Reading a predicted interface: a minibinder against a GntR-type helix-turn-helix domain

The target is an HTH gntR-type domain-containing protein, and the sequence here may be only one domain of it. Proteins with this domain are typically bacterial transcription regulators that bind DNA.

Target sequence: MNAAPHLPALLAAGETRLSAEQIYPRLFDAILEQRLPPGALLPEQALGHAFGVSRTVIRRVLGRLSDQQVVVQRPSHTAHLAAPDPDQARQVLSARRLAETTLITLAAQRARPAQVRQLRQLVDRERQHHESGERCAAIRLGGEFHLKLAQVAANAPLARFLNGLVPMTSLIIARYESPCCDHCAWQEHAAIIDAVEQGDAEAALGLMHKHLDRLEEKLDLK

The binder is a minibinder of 66 residues, and every mutation below descends from this starting design.

Starting sequence: MLREIRRRLDMDDEEFEFFYKQFIFFEFLLDNPNENPPSEEEREELFEEFLEDFREYLEEKREERR

Folding the sequences together gives this model.
């Protein structure tokens, strides 16, 4: 048995009364660090103690992760992590391509300057984490870029559909990505924003196709 | 303690590895600084709840293999 690894703290010293929105990224990043095996149990009371919040707040965070198919919740059972296999991963990516190529052209036609600034802020945070070696936060924020694009496209049913696929893709990336690959994701996102800002739907579509191709190539699913 | 738990739940190597990784995460959760850490009694209660949940998981997974 190996010695227990040192894990980053979930809370800063003195932090109290966290909201579900503050807890979500910390728990998701801990999941993406792969210190928990696929299918691992997520004990609500221990999580409540760790974050200093009620089970109700933890259930809200786990419910969000369950809507995103990162967590599996069943009545009267402790929640557990999803365990997507390579075939499920390919299916998720195929579904994302179909939806996101539709959404990107709408986003290029509909993006407001404030939304473009928000997209750039997300990519800047993704870049900062990537350059700091904070891989899991960069993966999560890369996913949030795609979810924000779906919001810009203003098609609520498709945005809801992607909310169940993009976060699961973050889990897939954390598990299956080749060690030598993920150096350009934020740059590809920035290029997509440039096309969206210019209202160039054709360029944005081409860039999204290439981005999704590169994402699939980086995953060792065979 | 961990050898006793492995024996109590009759875990093979793969099941124990799965348990151990979760035990480490459970300990990490309870050792995080916060204003109101669990008492020793509360830690024991939380751990027993985790063990019961894990026991149920094992039974479910063993049934699926049959």
């Amino acid at each position: 048995m190996n010695a227990a690894p040192h894990l980053p703290a979930l809370l800063a010293a003195g932090e109290t009364r966290l909201s579900a929105e503050q807890i979500y990224p910390r728990l998701f990043d801990a999941i993406l660090e792969q210190r928990l095996p696929p299918g691992a149990l997520l004990p609500e009371q221990a999580l409540g103690h760790a974050f200093g919040v009620s089970r109700t707040v933890i259930r809200r965070v786990l419910g969000r992760l369950s809507d995103q198919q990162v967590v599996v919740q069943r009545p009267s059972h402790t929640a557990h992590l999803a365990a997507p296999d390579p075939d499920q991963a390919r299916q998720v990516l195929s579904a994302r391509r179909l939806a996101e190529t539709t959404l990107i052209t709408l986003a290029a036609q509909r993006a407001r300057p404030a939304q473009v600034r928000q997209l750039r802020q997300l990519v800047d945070r993704e870049r900062q984490h990537h350059e700091s070696g904070e891989r899991c936060a960069a993966i999560r924020l890369g996913g949030e870029f795609h979810l924000k694009l779906a919001q810009v496209a203003a098609n609520a049913p498709l945005a809801r559909f992607l909310n169940g696929l993009v976060p699961m893709t973050s889990l897939i990336i954390a598990r299956y990505e080749s060690p030598c690959c993920d150096h350009c994701a934020w740059q590809e996102h920035a290029a997509i924003i440039d096309a969206v800002e210019q209202g160039d739907a054709e360029a944005a579509l081409g860039l999204m196709h290439k981005h999704l191709d590169r994402l699939e190539e980086k995953l060792d699913l065979k | 303690m961990l050898r006793e738990i492995r024996r109590r739940l009759d875990m093979d190597d793969e099941e124990f590895e799965f348990f151990y990784k979760q035990f480490i995460f459970f300990e990490f959760l309870l050792d995080n600084p916060n204003e109101n850490p669990p008492s020793e009694e509360e830690r024991e209660e939380l751990f027993e709840e985790f063990l019961e949940d894990f026991r149920e998981y094992l039974e479910e997974k063993r049934e699926e293999r049959r």

All the structures, and all the verdicts on binding, are computed by a model that scores predicted interfaces; none of them is measured.

The site on the target has three parts. The first is a mostly nonpolar helical surface containing A46, L47 and A50, with the polar residues Q45 and H49 beside it. The second is a loop running from L36 to P43, rich in proline, glycine and leucine. The third is a more polar edge with R55, R74 and T78. In the starting model, helix 2 of the binder lies across the first two parts. Binder F18 and Q22 meet the loop near P37 and A40, and the Q22 side chain also hydrogen-bonds to the backbone of target L41. Binder F25 rests against L36, while F26, L29 and L30 gather around A46. Helix 3 of the binder adds L46 against Q45 and H49, F54 and Y57 against L41, D53 hydrogen-bonded to T78, and E60 in a salt bridge with R74.

The first mutant combines L to I at position 29 with L to Y at position 46. It is favored by the calculation and becomes the parent sequence. In helix 2, L29 touches target A46, L47 and A50; I29 keeps the first two and exchanges A50 for L10. In helix 3, L46 packs against Q45 and H49, and Y46 keeps both, adds A46 and forms a hydrogen bond to H49. A likely reason is that tyrosine offers both an aromatic ring and a polar group to a mixed patch, though the pair does not show how much each mutation contributes.

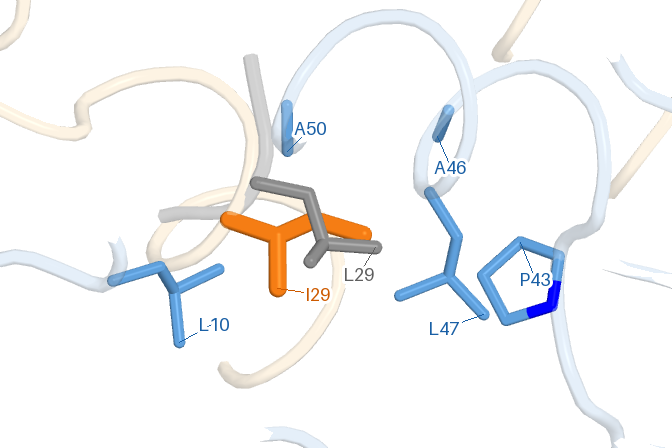
Close-up of L to I at position 29, with the old side chain in gray, the new one in orange and target residues L10, P43, A46, L47 and A50 in blue. These views use one predicted model apiece and draw its polar contacts as dashes; the text follows the consensus of the predictions, so the two can differ.

The next mutant carries L to F at position 30 and E to N at position 49. The calculation disfavors it, so the parent sequence stays. L30, in helix 2, sits against target A46 and H49, and F30 keeps only A46. E49, in helix 3, packs against Q45 and forms a salt bridge with R55; N49 has a hydrogen bond to Q45 instead. Asparagine is neutral, so the lost charge pairing with R55 is a plausible part of the cost, but the change at position 30 is not separated from it.

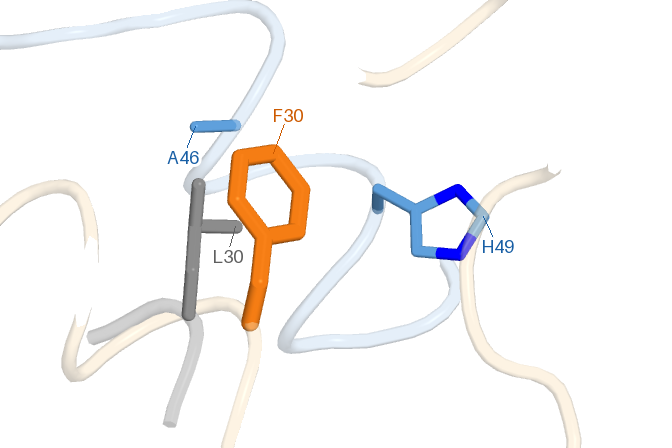
Close-up of L to F at position 30, with target residues A46 and H49.

Consider E to D at position 49 alone. This mutant is strongly disfavored by the calculation, and E49 is retained. D49 still forms the salt bridge with target R55 but no longer packs against Q45. Aspartate has the same charge on a shorter side chain, so reach may matter here as well as charge. Even so, the loss of one contact seems small beside so large a predicted penalty, and the contacts do not fully explain it.

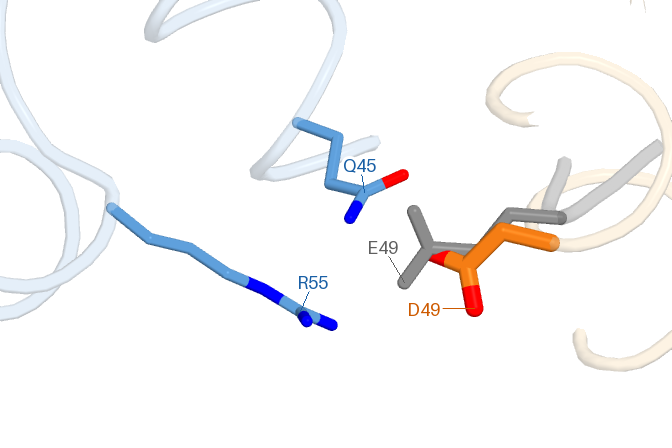
Close-up of E to D at position 49, with target residues Q45 and R55.

Two loop positions change together in the following mutant: N to A at position 34 and N to E at position 36. The calculation favors the pair, which becomes the new parent sequence. N34 has only a marginal contact with target A50, whereas A34 packs against F51 and shares a backbone-to-backbone hydrogen bond with A50. At position 36 the binder's backbone hydrogen-bonds to H49 both before and after, so the new glutamate side chain has no listed contact of its own. A small nonpolar residue plausibly suits the close approach to A50 and F51, but the gain belongs to the pair.

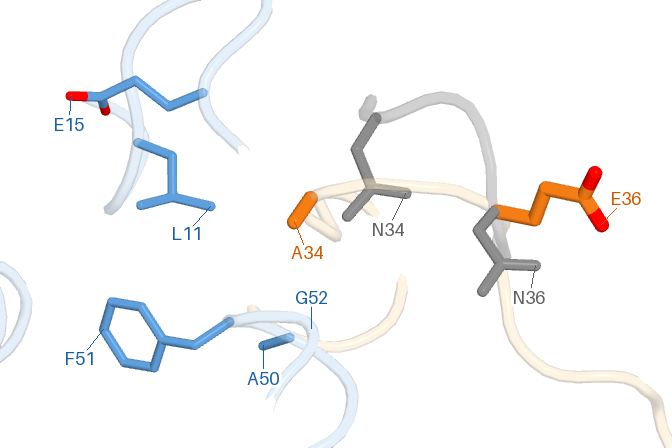
Close-up of N to A at position 34 and N to E at position 36, the old binder laid onto the new pose, with target residues L11, E15, A50, F51 and G52.

Next come F to L at position 25 and A to L at position 34. The calculation strongly disfavors this mutant, and the parent sequence is unchanged. In the parent, F25 packs against target R35, L36 and L47, and A34 sits by A50 and F51. For the mutant the model finds no placement it trusts, so there are no new contacts to read. Leucine is bulkier than alanine and lacks the ring of phenylalanine; either difference could matter, and the pair cannot say which.

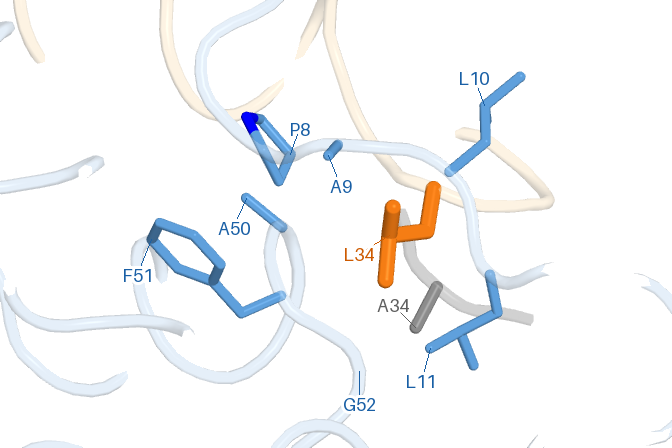
Close-up of A to L at position 34, with target residues P8, A9, L10, L11, A50, F51 and G52.

Another mutant has F to W at position 25 and Y to F at position 46. It too is strongly disfavored, and the parent sequence stands. W25 touches the same target residues as F25, namely R35, L36 and L47. F46 still packs against Q45 and H49 but loses the hydrogen bond to H49, as expected for a side chain without a hydroxyl group. That loss may contribute, yet the larger ring at position 25 could also be costly in this pose.

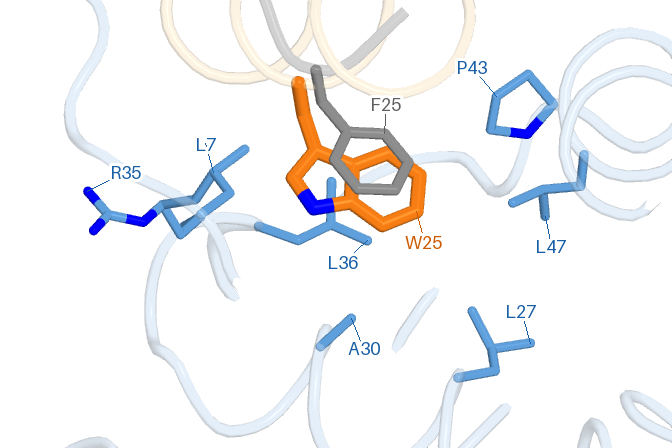
Close-up of F to W at position 25, with target residues L7, L27, A30, R35, L36, P43 and L47.

Now take P to E at position 38, a single mutation in the loop before helix 3. The result is strongly disfavored by the calculation, and P38 remains. P38 packs against target H49; E38 does so too and adds a hydrogen bond to it. Meanwhile the hydrogen bonds to H49 from the backbone of E36 and from Y46 both disappear, as does the contact of F25 with L47. One new polar contact apparently does not repay the loss of an established arrangement around H49.

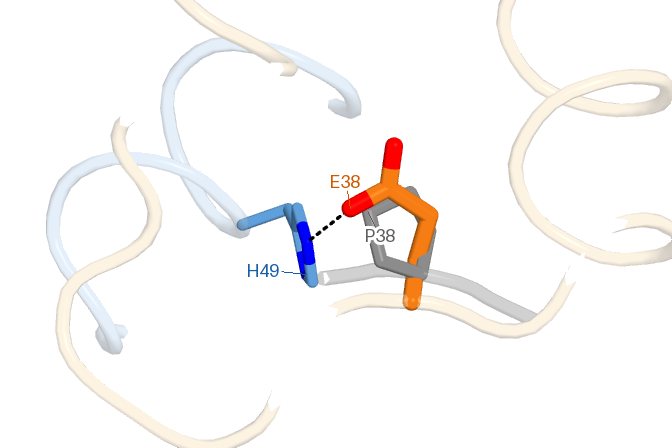
Close-up of P to E at position 38, with target residue H49.

The mutant with I to L at position 29 and A to S at position 34 is disfavored by the calculation, and the parent sequence is kept. L29 still packs against A46, L47 and A50 but gives up L10. S34 keeps its contacts with A50 and F51, and it gains packing on L11 and a side-chain hydrogen bond to the backbone of G52. Counted locally, serine seems to do well, so the contacts at these two positions do not explain the verdict. Elsewhere, F25 loses L47 and L30 loses H49.

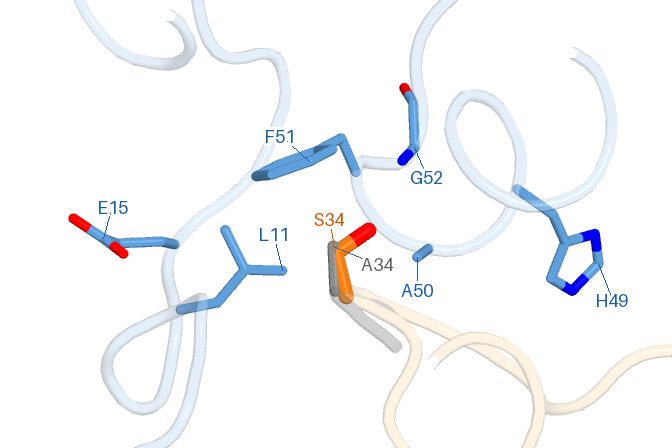
Close-up of A to S at position 34, with target residues L11, E15, H49, A50, F51 and G52.

Tryptophan returns at position 25, now F to W together with P to L at position 33. This mutant is favored by the calculation and becomes the parent sequence. The binder shifts on the target, and W25 now packs against I31, Q34, L36 and L42 while its side chain hydrogen-bonds to the backbone of L41. P33 lies only at the margin of H49 and A50, but L33 packs against A50 and F51. Tryptophan's large ring and polar NH plausibly suit this new setting; the earlier tryptophan mutant had a different pose and a different partner mutation.

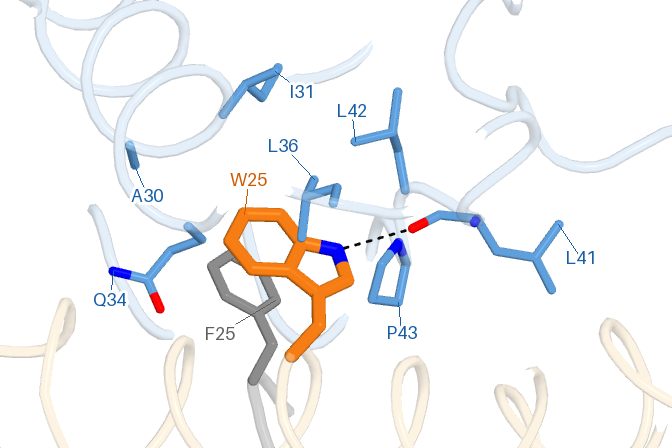
Close-up of F to W at position 25, with target residues A30, I31, Q34, L36, L41, L42 and P43.

The next pair is A to E at position 34 and D to E at position 53. It is strongly disfavored, leaving the parent sequence in place. A34 packs against target A50, and D53 packs against and hydrogen-bonds to T78. The mutant has no reliably predicted placement. A charged side chain is a poor match for the nonpolar surface at A50, which may be part of the problem, but the longer acid at position 53 is not tested separately.

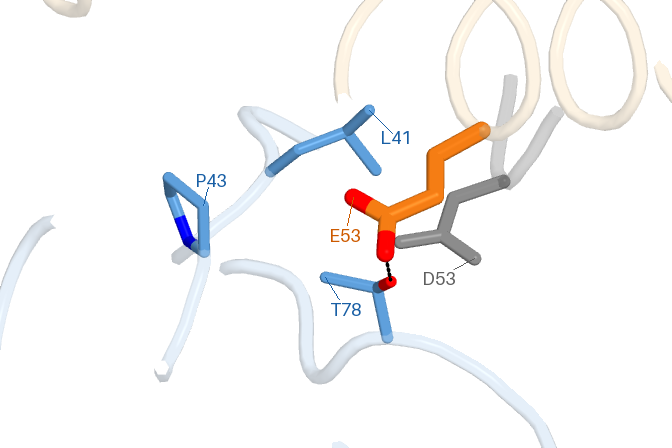
Close-up of D to E at position 53, with target residues L41, P43 and T78.

In another mutant, F to N at position 26 accompanies E to D at position 36. The calculation strongly disfavors it, and both parent residues stay. F26 packs against target A46, while position 36 contributes a backbone hydrogen bond to H49. Again the model cannot place the binder with confidence. Replacing a large aromatic ring with a small polar group probably weakens the nonpolar contact, although the pair leaves the blame shared.

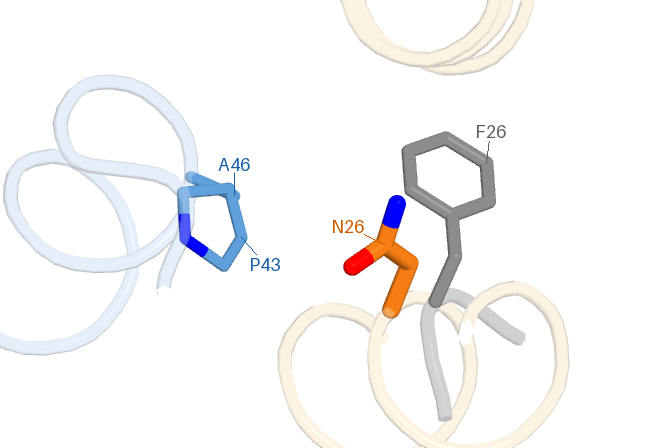
Close-up of F to N at position 26, with target residues P43 and A46.

Two arginines enter next, I to R at position 29 and E to R at position 56. The mutant is strongly disfavored by the calculation, so the parent sequence continues. I29 packs against target P43, A46 and L47, whereas E56 has no lasting contact with the target. No dependable pose emerges. A positive charge facing that nonpolar group is a reasonable suspect, without being isolated from the charge reversal at position 56.

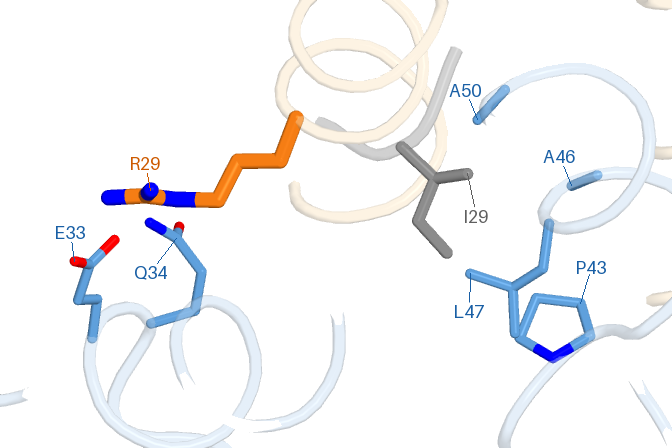
Close-up of I to R at position 29, the mutant laid onto the earlier design's pose, with target residues E33, Q34, P43, A46, L47 and A50.

F to S at position 26 is then paired with D to E at position 53. This combination is strongly disfavored as well, and the parent sequence holds. The residues replaced are F26, which packs against target A46, and D53, which is hydrogen-bonded to T78. The interface is not predicted with any certainty. Serine, like asparagine before it, is small and polar where the parent has a nonpolar ring, and that is a plausible but unseparated cause.

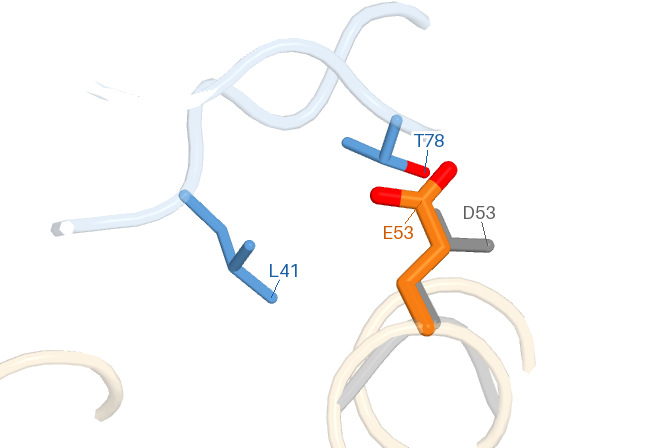
Close-up of D to E at position 53, the mutant laid onto the earlier design's pose, with target residues L41 and T78.

The following mutant has L to P at position 30 and F to D at position 54. It is strongly disfavored by the calculation and is not carried forward. L30 packs against target A46 and H49 from helix 2, and F54 packs against L41 from helix 3. The model offers no credible placement for the mutant. Proline tends to disrupt helices, and aspartate puts a charge where a ring met leucine, so either mutation could be responsible.

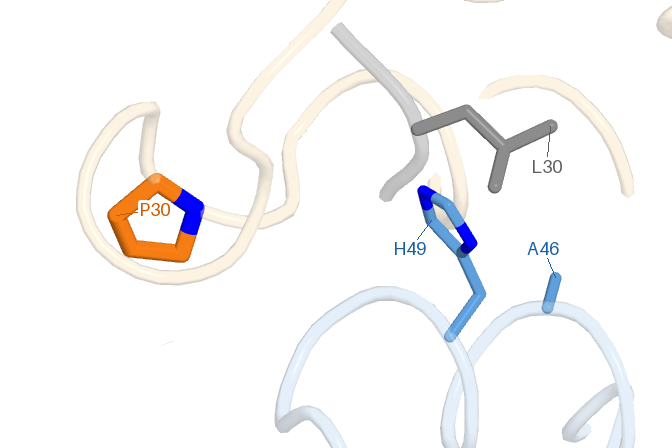
Close-up of L to P at position 30, the mutant laid onto the earlier design's pose, with target residues A46 and H49.

L to E at position 33 is made alone. The calculation strongly disfavors it, and L33 stays. L33 packs against target A50 and F51; with E33 the model no longer gives a trustworthy pose. Because nothing else changes, the effect belongs to this mutation, and the likely reason is a charged group replacing a nonpolar one against a nonpolar surface.

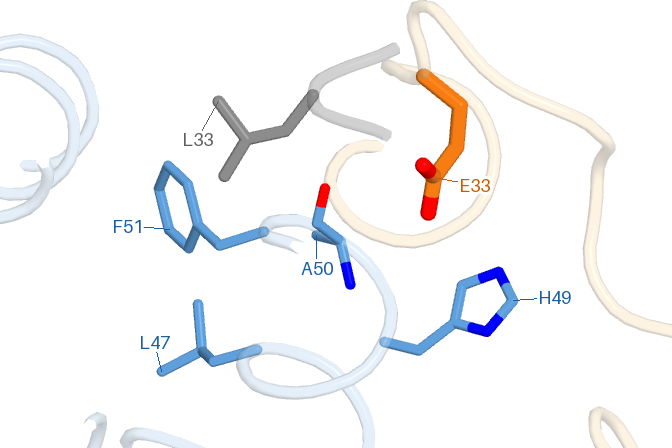
Close-up of L to E at position 33, the mutant laid onto the earlier design's pose, with target residues L47, H49, A50 and F51.

Finally for helix 2, consider Q to N at position 22, also made alone. The mutant is favored by the calculation and becomes the parent sequence. Q22 packs against target A40 and its side chain hydrogen-bonds to the backbone of L41. N22 keeps the hydrogen bond and loses the packing. The shorter amide evidently still reaches L41, but the contacts do not show why it is preferred.

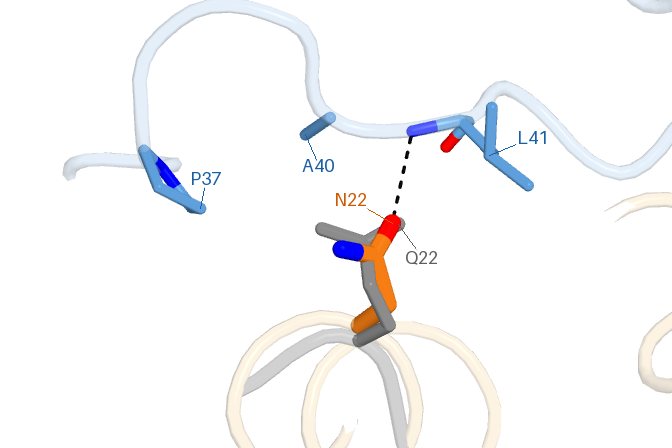
Close-up of Q to N at position 22, with target residues P37, A40 and L41.

That mutant is the overall best of the series, and the calculation favors it strongly over the starting design. It differs from the start at positions 22, 25, 29, 33, 34, 36 and 46.

Final sequence: MLREIRRRLDMDDEEFEFFYKNFIWFEFILDNLAEEPPSEEEREEYFEEFLEDFREYLEEKREERR

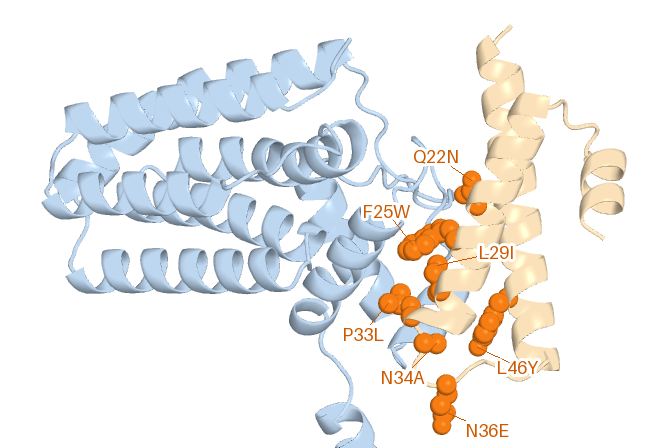
The whole final complex, with the target in pale blue, the binder in pale orange and the side chains that differ from the start as orange spheres.

What does this target want from a binder? The predictions favor a nonpolar face on helix 2. I29 and L33 cover P43, A46, L47, A50 and F51, with F26 and L30 also at A46. The clearest evidence is at position 33, where glutamate alone undoes the prediction. Polar or charged residues at 26 and 29 also fare badly, though always beside a second mutation. At position 25 a large aromatic residue is favored, and tryptophan does well in the shifted pose with L33, not in the earlier one with F46. Position 34 seems to want something small and nonpolar: alanine is kept, while leucine, serine and glutamate all appear in disfavored pairs.

The polar contacts need more exact choices. At position 22, a short amide that hydrogen-bonds to the backbone of L41 is favored on its own evidence. At position 49, glutamate is best kept, since aspartate alone is strongly disfavored even with the salt bridge to R55 intact. Y46 combines packing with a hydrogen bond to H49, and P38 should stay, because glutamate there is strongly disfavored by itself. D53 at T78 and F54 at L41 are sensible to retain, with less certainty, as they are changed only in pairs. Above all, the predictions advise against placing charge on the A50 and F51 surface, and against assuming that an added hydrogen bond will pay for a disturbed interface.